# Shaping a minibinder against a tryptophan-bearing loop of flavodoxin

A tryptophan, the second of an adjacent pair in one loop, is the landmark of this site on Anaerococcus flavodoxin. Around it lie lysines and a serine-rich loop, all facing a 90-residue minibinder. The structures and binding outcomes described here are computer predictions, not measurements.

Target sequence: MHKALVAYFSATGNTKQVASKLSKVISGNLHEIVPKDAYTSNDLNWKDKQSRTTKEMNDKSYRPEISDQVDNMDSYDTIYLGYPIWWGVAPTIVNTFLEKYDLDGKDIITFATSASSEMGKSTEELKSSAKGAHFKEGQILKKDISDEELKTFVDSLNK

Starting binder: MIKLGANLSKEDKKLLEEFSEPIKRVAEIFKDEDTPVALIIGNKFFILKKGVIPGFKEVEELTEDTVKEVKEEIRKKYGKVNFVNLSDIV

A model of the two together, with the target as the first chain:
């Protein structure tokens, strides 16, 4: 029996909604990547050159702290990794999450939420944070995605 | 260094300056591709190609249908394009 983890970071709840649906469709376990310091609306203002998220995304080596951890990571062969698309990549807190574990040999399947962005370079830029893992680029999943569409997404990856 | 087209309005140039940090970072992320980047800010699509933003495409409202329409139109003109929404936090 292969057990999958759905791990996600969500700033405004859209990624959370998609990740929750996905975990139910695949009968997997769900884990929220929770920042130690919650993002405020002021933090999320891309127009403000001094906002927290602007500073974080300008330094690709920056690693925001996480308050939680996955206790039994070794039990998962497959991780579905979900995030919003920020500036064509994943938020750097996702790199923090990956770097907490030895992920050698695991399959990591990315998925993301966005109103209009595509996956961009998000999967590629995460690879250095999980050396030895097998990344498979997923797709943008909409907040209102159906169970049938999610099953199609999952089935497309089982090749 | 990003060069702005002469036909951009004062308001458009101000908007691009407000987003100058993410624009610069996106340009670096995609610098090794010959593929343009369509930068989406609010309801405007700015084409970044080889360090130049010559102009924009605008929709009345950013919806699933208008995004699809504009993406198709931009792809007809430029072929393969990377779409990045800079005002999107979701």
């Amino acid at each position: 029996m292969h057990k999958a983890l759905v791990a996600y970071f969500s700033a405004t709840g859209n990624t959370k909604q998609v990740a929750s649906k996905l975990s139910k469709v695949i009968s997997g376990n769900l884990h929220e990547i929770v920042p130690k310091d919650a993002y405020t609306s002021n933090d999320l203002n891309w127009k403000d050159k001094q906002s927290r998220t602007t500073k974080e995304m300008n330094d690709k080596s920056y690693r925001p702290e996480i308050s939680d951890q996955v206790d039994n990571m070794d039990s998962y062969d497959t991780i579905y990794l979900g995030y919003p698309i920020w500036w064509g990549v994943a938020p750097t807190i996702v790199n923090t999450f990956l770097e907490k574990y030895d992920l050698d040999g695991k399959d990591i399947i990315t998925f993301a939420t966005s109103a209009s962005s595509e996956m961009g370079k998000s999967t590629e830029e995460l690879k250095s944070s999980a050396k030895g893992a097998h990344f498979k680029e997923g797709q943008i999943l909409k907040k209102d995605i159906s169970d049938e569409e999610l099953k199609t997404f999952v089935d497309s990856l089982n090749k | 260094m990003i060069k702005l087209g002469a036909n951009l309005s004062k308001e458009d140039k101000k908007l691009l300056e407000e987003f100058s940090e993410p624009i610069k970072r996106v340009a670096e992320i995609f610098k090794d591709e010959d593929t343009p980047v369509a930068l989406i800010i609010g309801n405007k699509f700015f084409i970044l190609k080889k360090g130049v933003i010559p102009g924009f495409k605008e929709v009345e409202e950013l919806t699933e249908d208008t995004v699809k329409e504009v993406k198709e139109e931009i792809r007809k003109k430029y072929g393969k394009v990377n779409f990045v929404n800079l005002s999107d936090i979701v």

The landmark is the target's Trp87. Each round makes one mutation in the best design so far and is judged against that design.

## The binder's first helix and a loop near target Glu118

Round 1 changes Pro22 to Phe. The proline, in the first helix, rests against target Trp87. The mutant is predicted to bind more weakly. Phenylalanine keeps that contact and reaches target Thr54, but binder residues 18 to 20 lose contacts with target Lys47 and Lys49, perhaps because the ring displaces the helix.

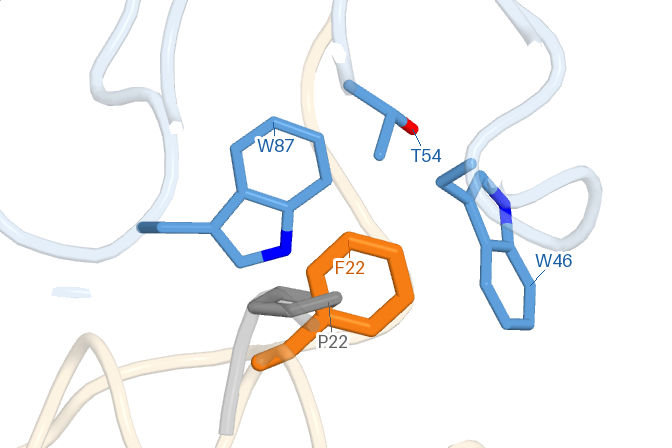
Pro22 to Phe near target Trp46, Thr54 and Trp87, with the old side chain gray, the new one orange and target residues blue. Only one of the repeated predictions is pictured each time, with dashes for its possible hydrogen bonds; some don't hold up in repeat predictions, and the text doesn't count them.

Round 2 replaces the same Trp87 contact with a larger ring, Pro22 to Trp. This is predicted to destabilize the complex. Tryptophan touches target Thr54, Met57 and Trp87, yet the same lysine contacts disappear. Both results suggest that the space suits a compact residue, and Pro22 stays.

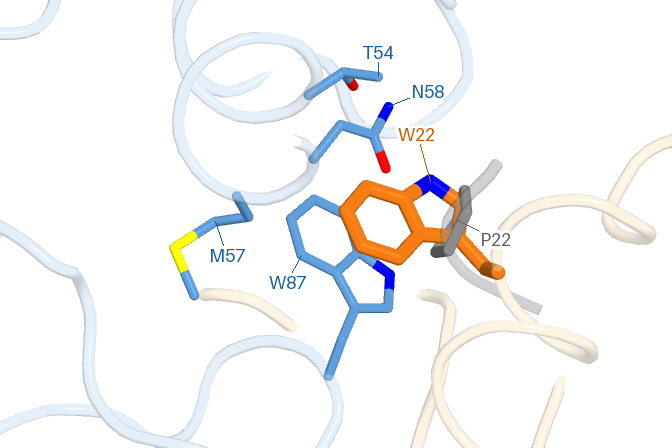
Pro22 to Trp with target Thr54, Met57, Asn58 and Trp87.

Farther along the helix, Phe30 lies against target Gly120 and Lys121, and round 3 mutates Phe30 to Tyr. Predicted binding is about the same. Tyrosine gives up Gly120 but still meets Lys121, so the added hydroxyl seems tolerated. Like any mutation without a predicted gain, it is not carried forward.

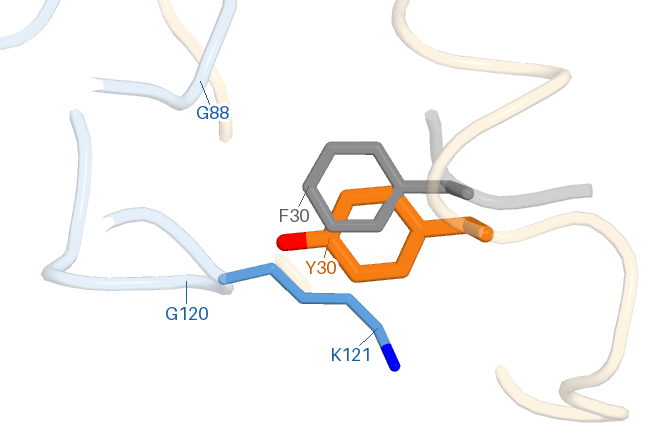
Phe30 to Tyr with target Gly88, Gly120 and Lys121.

Round 4 tries Val81 to Asp, in a binder loop that only grazes target Glu118. The complex is predicted to be about as stable as before. Aspartate puts a negative charge near the glutamate, but at this fringe position water may screen the repulsion.

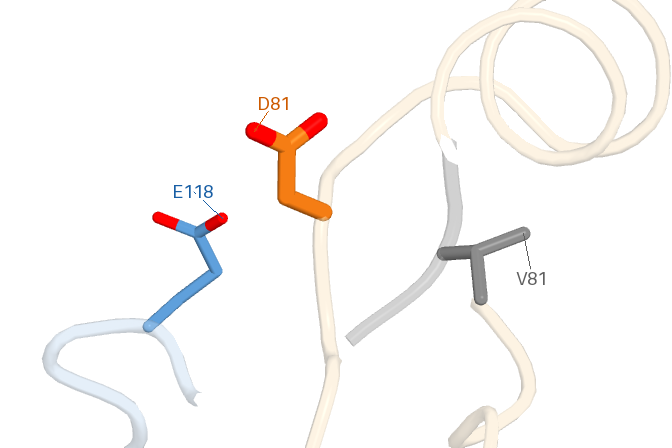
Val81 to Asp beside target Glu118.

Round 5 returns to the helix with Glu21 to Asn. The glutamate touches target Lys49 and Thr54 and hydrogen-bonds to Asn58. Predicted binding hardly moves. Asparagine retains only a contact with Asn58, which suggests that the original hydrogen bond contributes little.

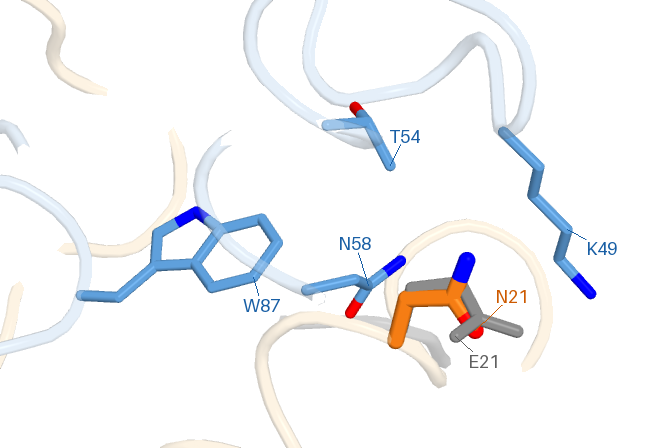
Glu21 to Asn with target Lys49, Thr54, Asn58 and Trp87.

In round 6 the mutation is Phe30 to Ile, replacing the ring that covers target Gly120 and Lys121. Weaker binding is predicted. Isoleucine scarcely reaches Lys121, and binder Glu33 loses its salt bridge to that lysine. Since tyrosine is tolerated, an aromatic ring probably helps by supporting the lysine's long side chain.

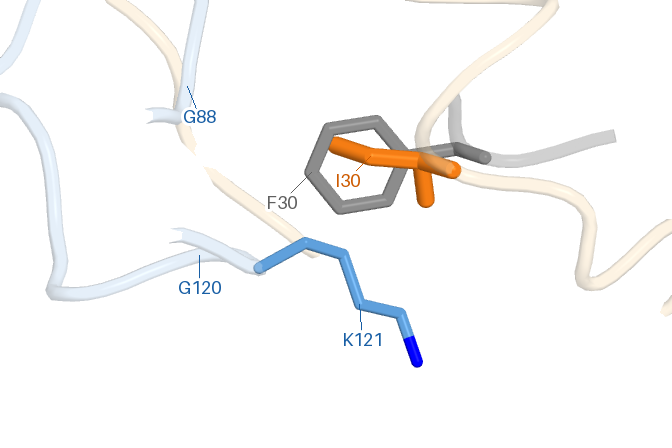
Phe30 to Ile with target Gly88, Gly120 and Lys121.

Round 7 shortens Glu17 to Asp, at a helix position that just brushes target Lys49. The prediction is essentially unchanged. Aspartate has the same charge and the same marginal contact, so little at the interface differs.

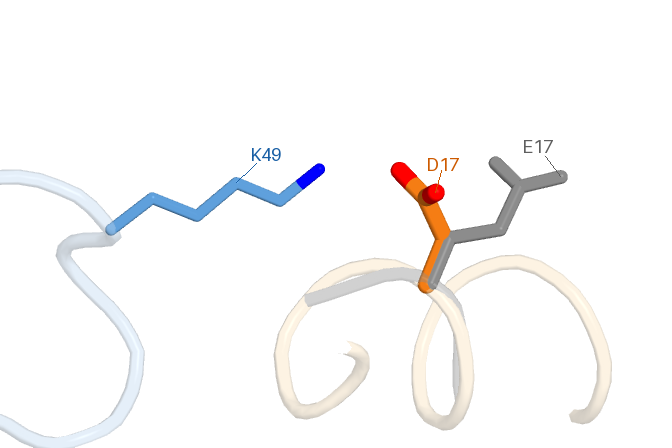
Glu17 to Asp near target Lys49.

## Around target Trp87 and Lys47

Leu86, in the binder's tail, sits against target Trp87, and round 8 changes Leu86 to Arg. The mutant is predicted to bind far more weakly. Arginine hardly touches the tryptophan, and binder Val67 and Ile89 lose contact with target Ser116 and Thr12, respectively. A charged, flexible side chain is probably a poor substitute for leucine's hydrophobic fit against the ring.

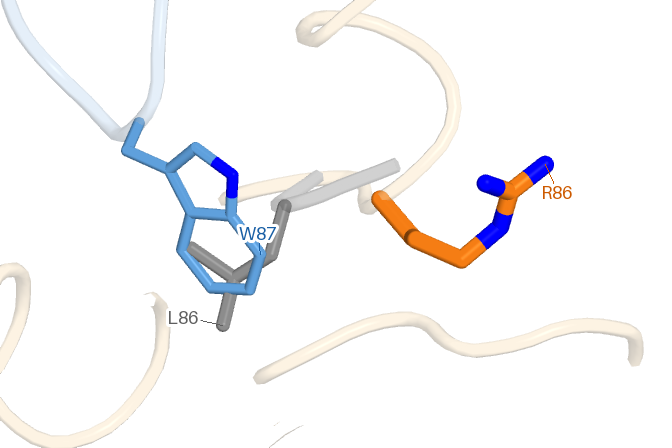
Leu86 to Arg beside target Trp87.

Round 9 mutates Phe19 to Arg, where the helix leans on target Trp46 and Lys47. Predicted stability stays roughly level. Arginine only skims Lys47, and binder Glu18 loses its salt bridge there, so this edge appears forgiving.

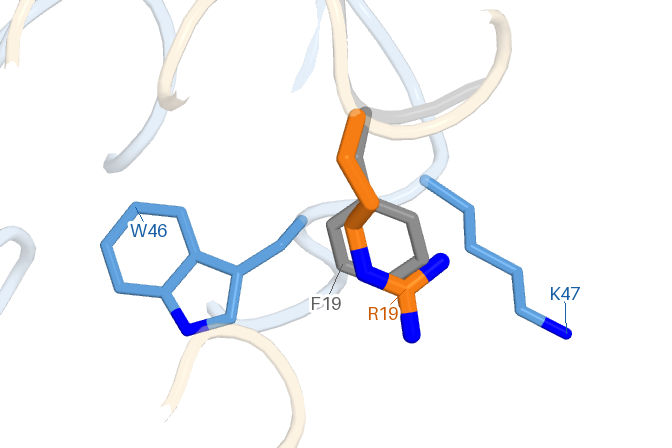
Phe19 to Arg with target Trp46 and Lys47.

Round 10 tests Arg25 to Met. In the helix, this arginine hydrogen-bonds to the backbone of target Met57 and touches Trp87 and the like-charged Lys60. No clear change in binding is predicted. Methionine keeps both packing contacts, and relief from repulsion may offset the missing hydrogen bond.

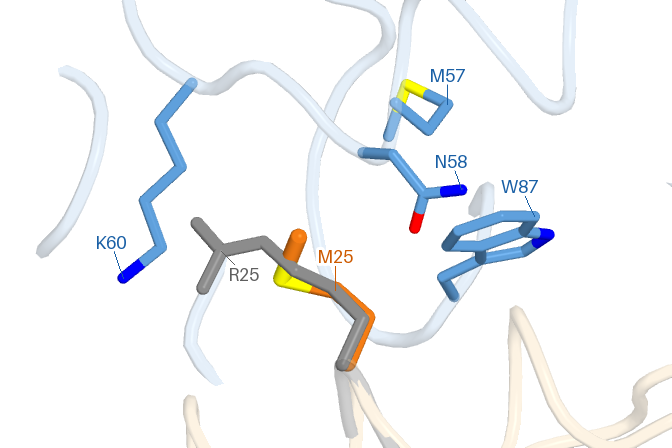
Arg25 to Met with target Met57, Asn58, Lys60 and Trp87.

Round 11 reverses a charge with Glu18 to Arg, at the helix residue that forms a salt bridge with target Lys47. Predicted affinity remains similar. Arginine hydrogen-bonds to the lysine's backbone instead, suggesting that the salt bridge is replaceable.

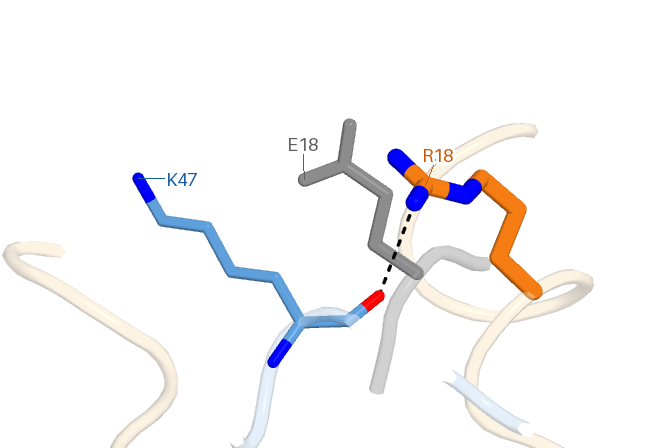
Glu18 to Arg beside target Lys47.

## The binder's fourth strand and tail

Round 12 changes Asn85 to Gly. This strand residue hydrogen-bonds to target Ser116 and, through its backbone, to Ser117. The mutation is predicted to stabilize the complex, giving a new best design so far. The backbone bond survives, binder Asp88 gains contacts with target Ala115 and the Ser116 backbone, and binder Ser87 meets target Trp46. Removing the side chain may let the tail settle more comfortably. Some helix contacts with target Lys47 and Lys49 vanish too, so their loss alone is unlikely to explain rounds 1 and 2.

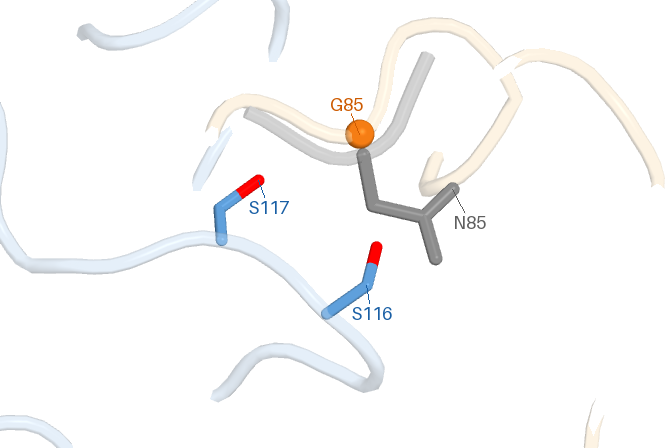
Asn85 to Gly with target Ser116 and Ser117.

With Gly85 in place, round 13 mutates Val84 to Tyr, a strand position nestled against target Trp87 and Gly88. A large destabilization is predicted. Tyrosine touches target Gly88 and Gly120 but leaves Trp87, as does binder Leu86. The ring is probably too bulky and pries the strand and tail away from the tryptophan.

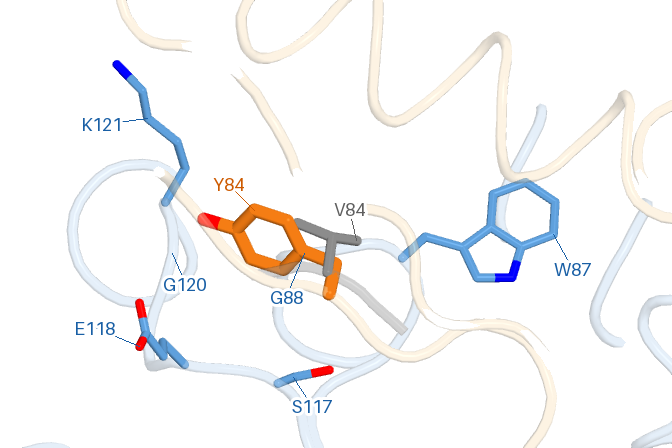
Val84 to Tyr with target Trp87, Gly88, Ser117, Glu118, Gly120 and Lys121.

Round 14 changes Ile89 to Pro in the tail, where isoleucine now touches target Leu44, Trp46, Thr53 and Trp86. The design is predicted to bind more tightly and becomes the best design so far. Proline keeps only the tryptophan contacts, while binder Asp88 loses its hydrogen bonds and the first helix regains contact with target Lys47 and Lys49. The contacts do not readily explain the gain, though proline may stiffen the tail and fit well against aromatic rings.

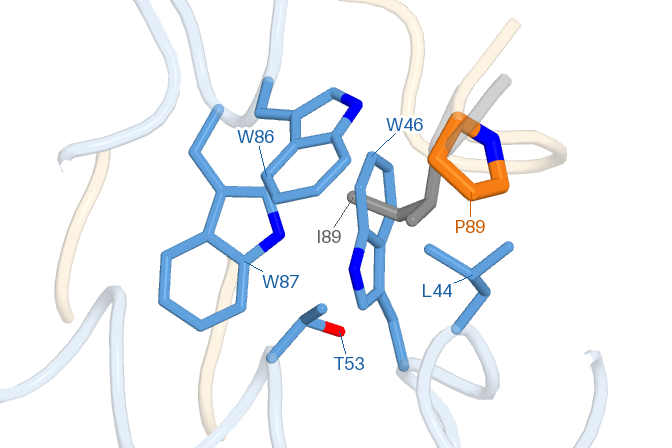
Ile89 to Pro with target Leu44, Trp46, Thr53, Trp86 and Trp87.

Round 15 makes Asp88 to Glu in the design carrying Gly85 and Pro89, where the aspartate only grazes target Trp46. Predicted binding weakens, so Asp88 stays. Glutamate brushes target Trp46 and Ala115, and the distant binder Arg25 loses its bond to target Met57. These small shifts offer no clear explanation.

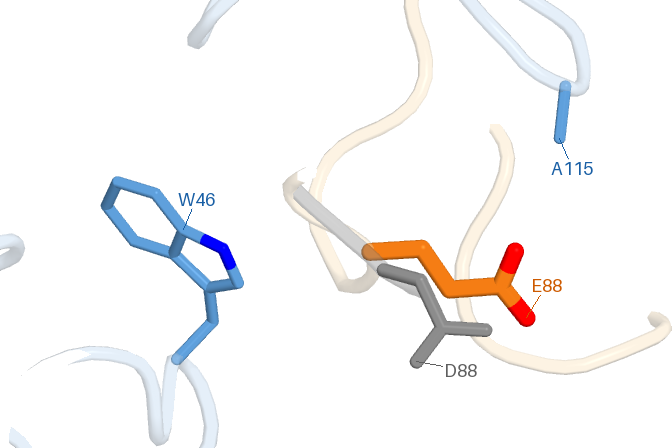
Asp88 to Glu with target Trp46 and Ala115.

## The binder's second helix

Round 16 tries Val67 to Leu, where valine makes glancing contact with target Ala115. The predicted stability is little altered. Leucine reaches target Ser116, but hydrocarbon against a small polar residue probably adds little, and Val67 stays.

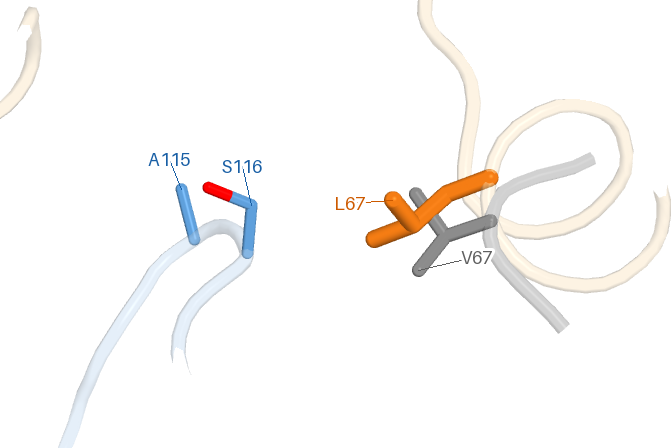
Val67 to Leu with target Ala115 and Ser116.

## The whole interface

The best design overall carries Asn85 to Gly and Ile89 to Pro. It is predicted to bind far more tightly than the starting binder, with a confidently modelled interface.

Final binder: MIKLGANLSKEDKKLLEEFSEPIKRVAEIFKDEDTPVALIIGNKFFILKKGVIPGFKEVEELTEDTVKEVKEEIRKKYGKVNFVGLSDPV

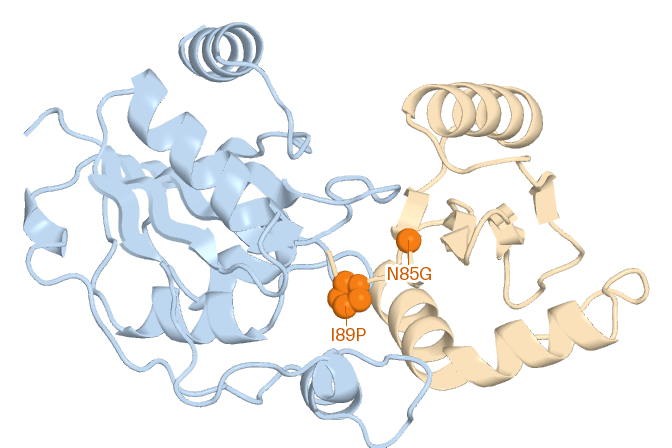
The final complex, with the target pale blue, the binder pale orange and side chains that differ from the start as orange spheres.

The predictions favor a snug hydrophobic surround for target Trp87, supplied by binder Pro22, Val26, Val84 and Leu86. Large rings at binder positions 22 and 84 are disfavored, as is arginine at 86. Binder position 30 does best with an aromatic ring against target Lys121.

Along the target's serine-rich loop, the predictions favor glycine at binder position 85, leaving the strand's backbone bonded to target Ser117 and Glu118. In the tail they favor proline at 89 against target Trp46 and Trp86, and aspartate over glutamate at 88. Salt bridges persist from binder Glu33 to target Lys121, Glu64 to target Lys142, and Lys71 and Arg75 to target Glu118, although none is tested directly. Binder positions 17, 18, 19, 21, 25, 67 and 81 accept the substitutions tried without a predicted gain. Above all, the predictions favor keeping bulky or charged replacements out of the close fit around target Trp87.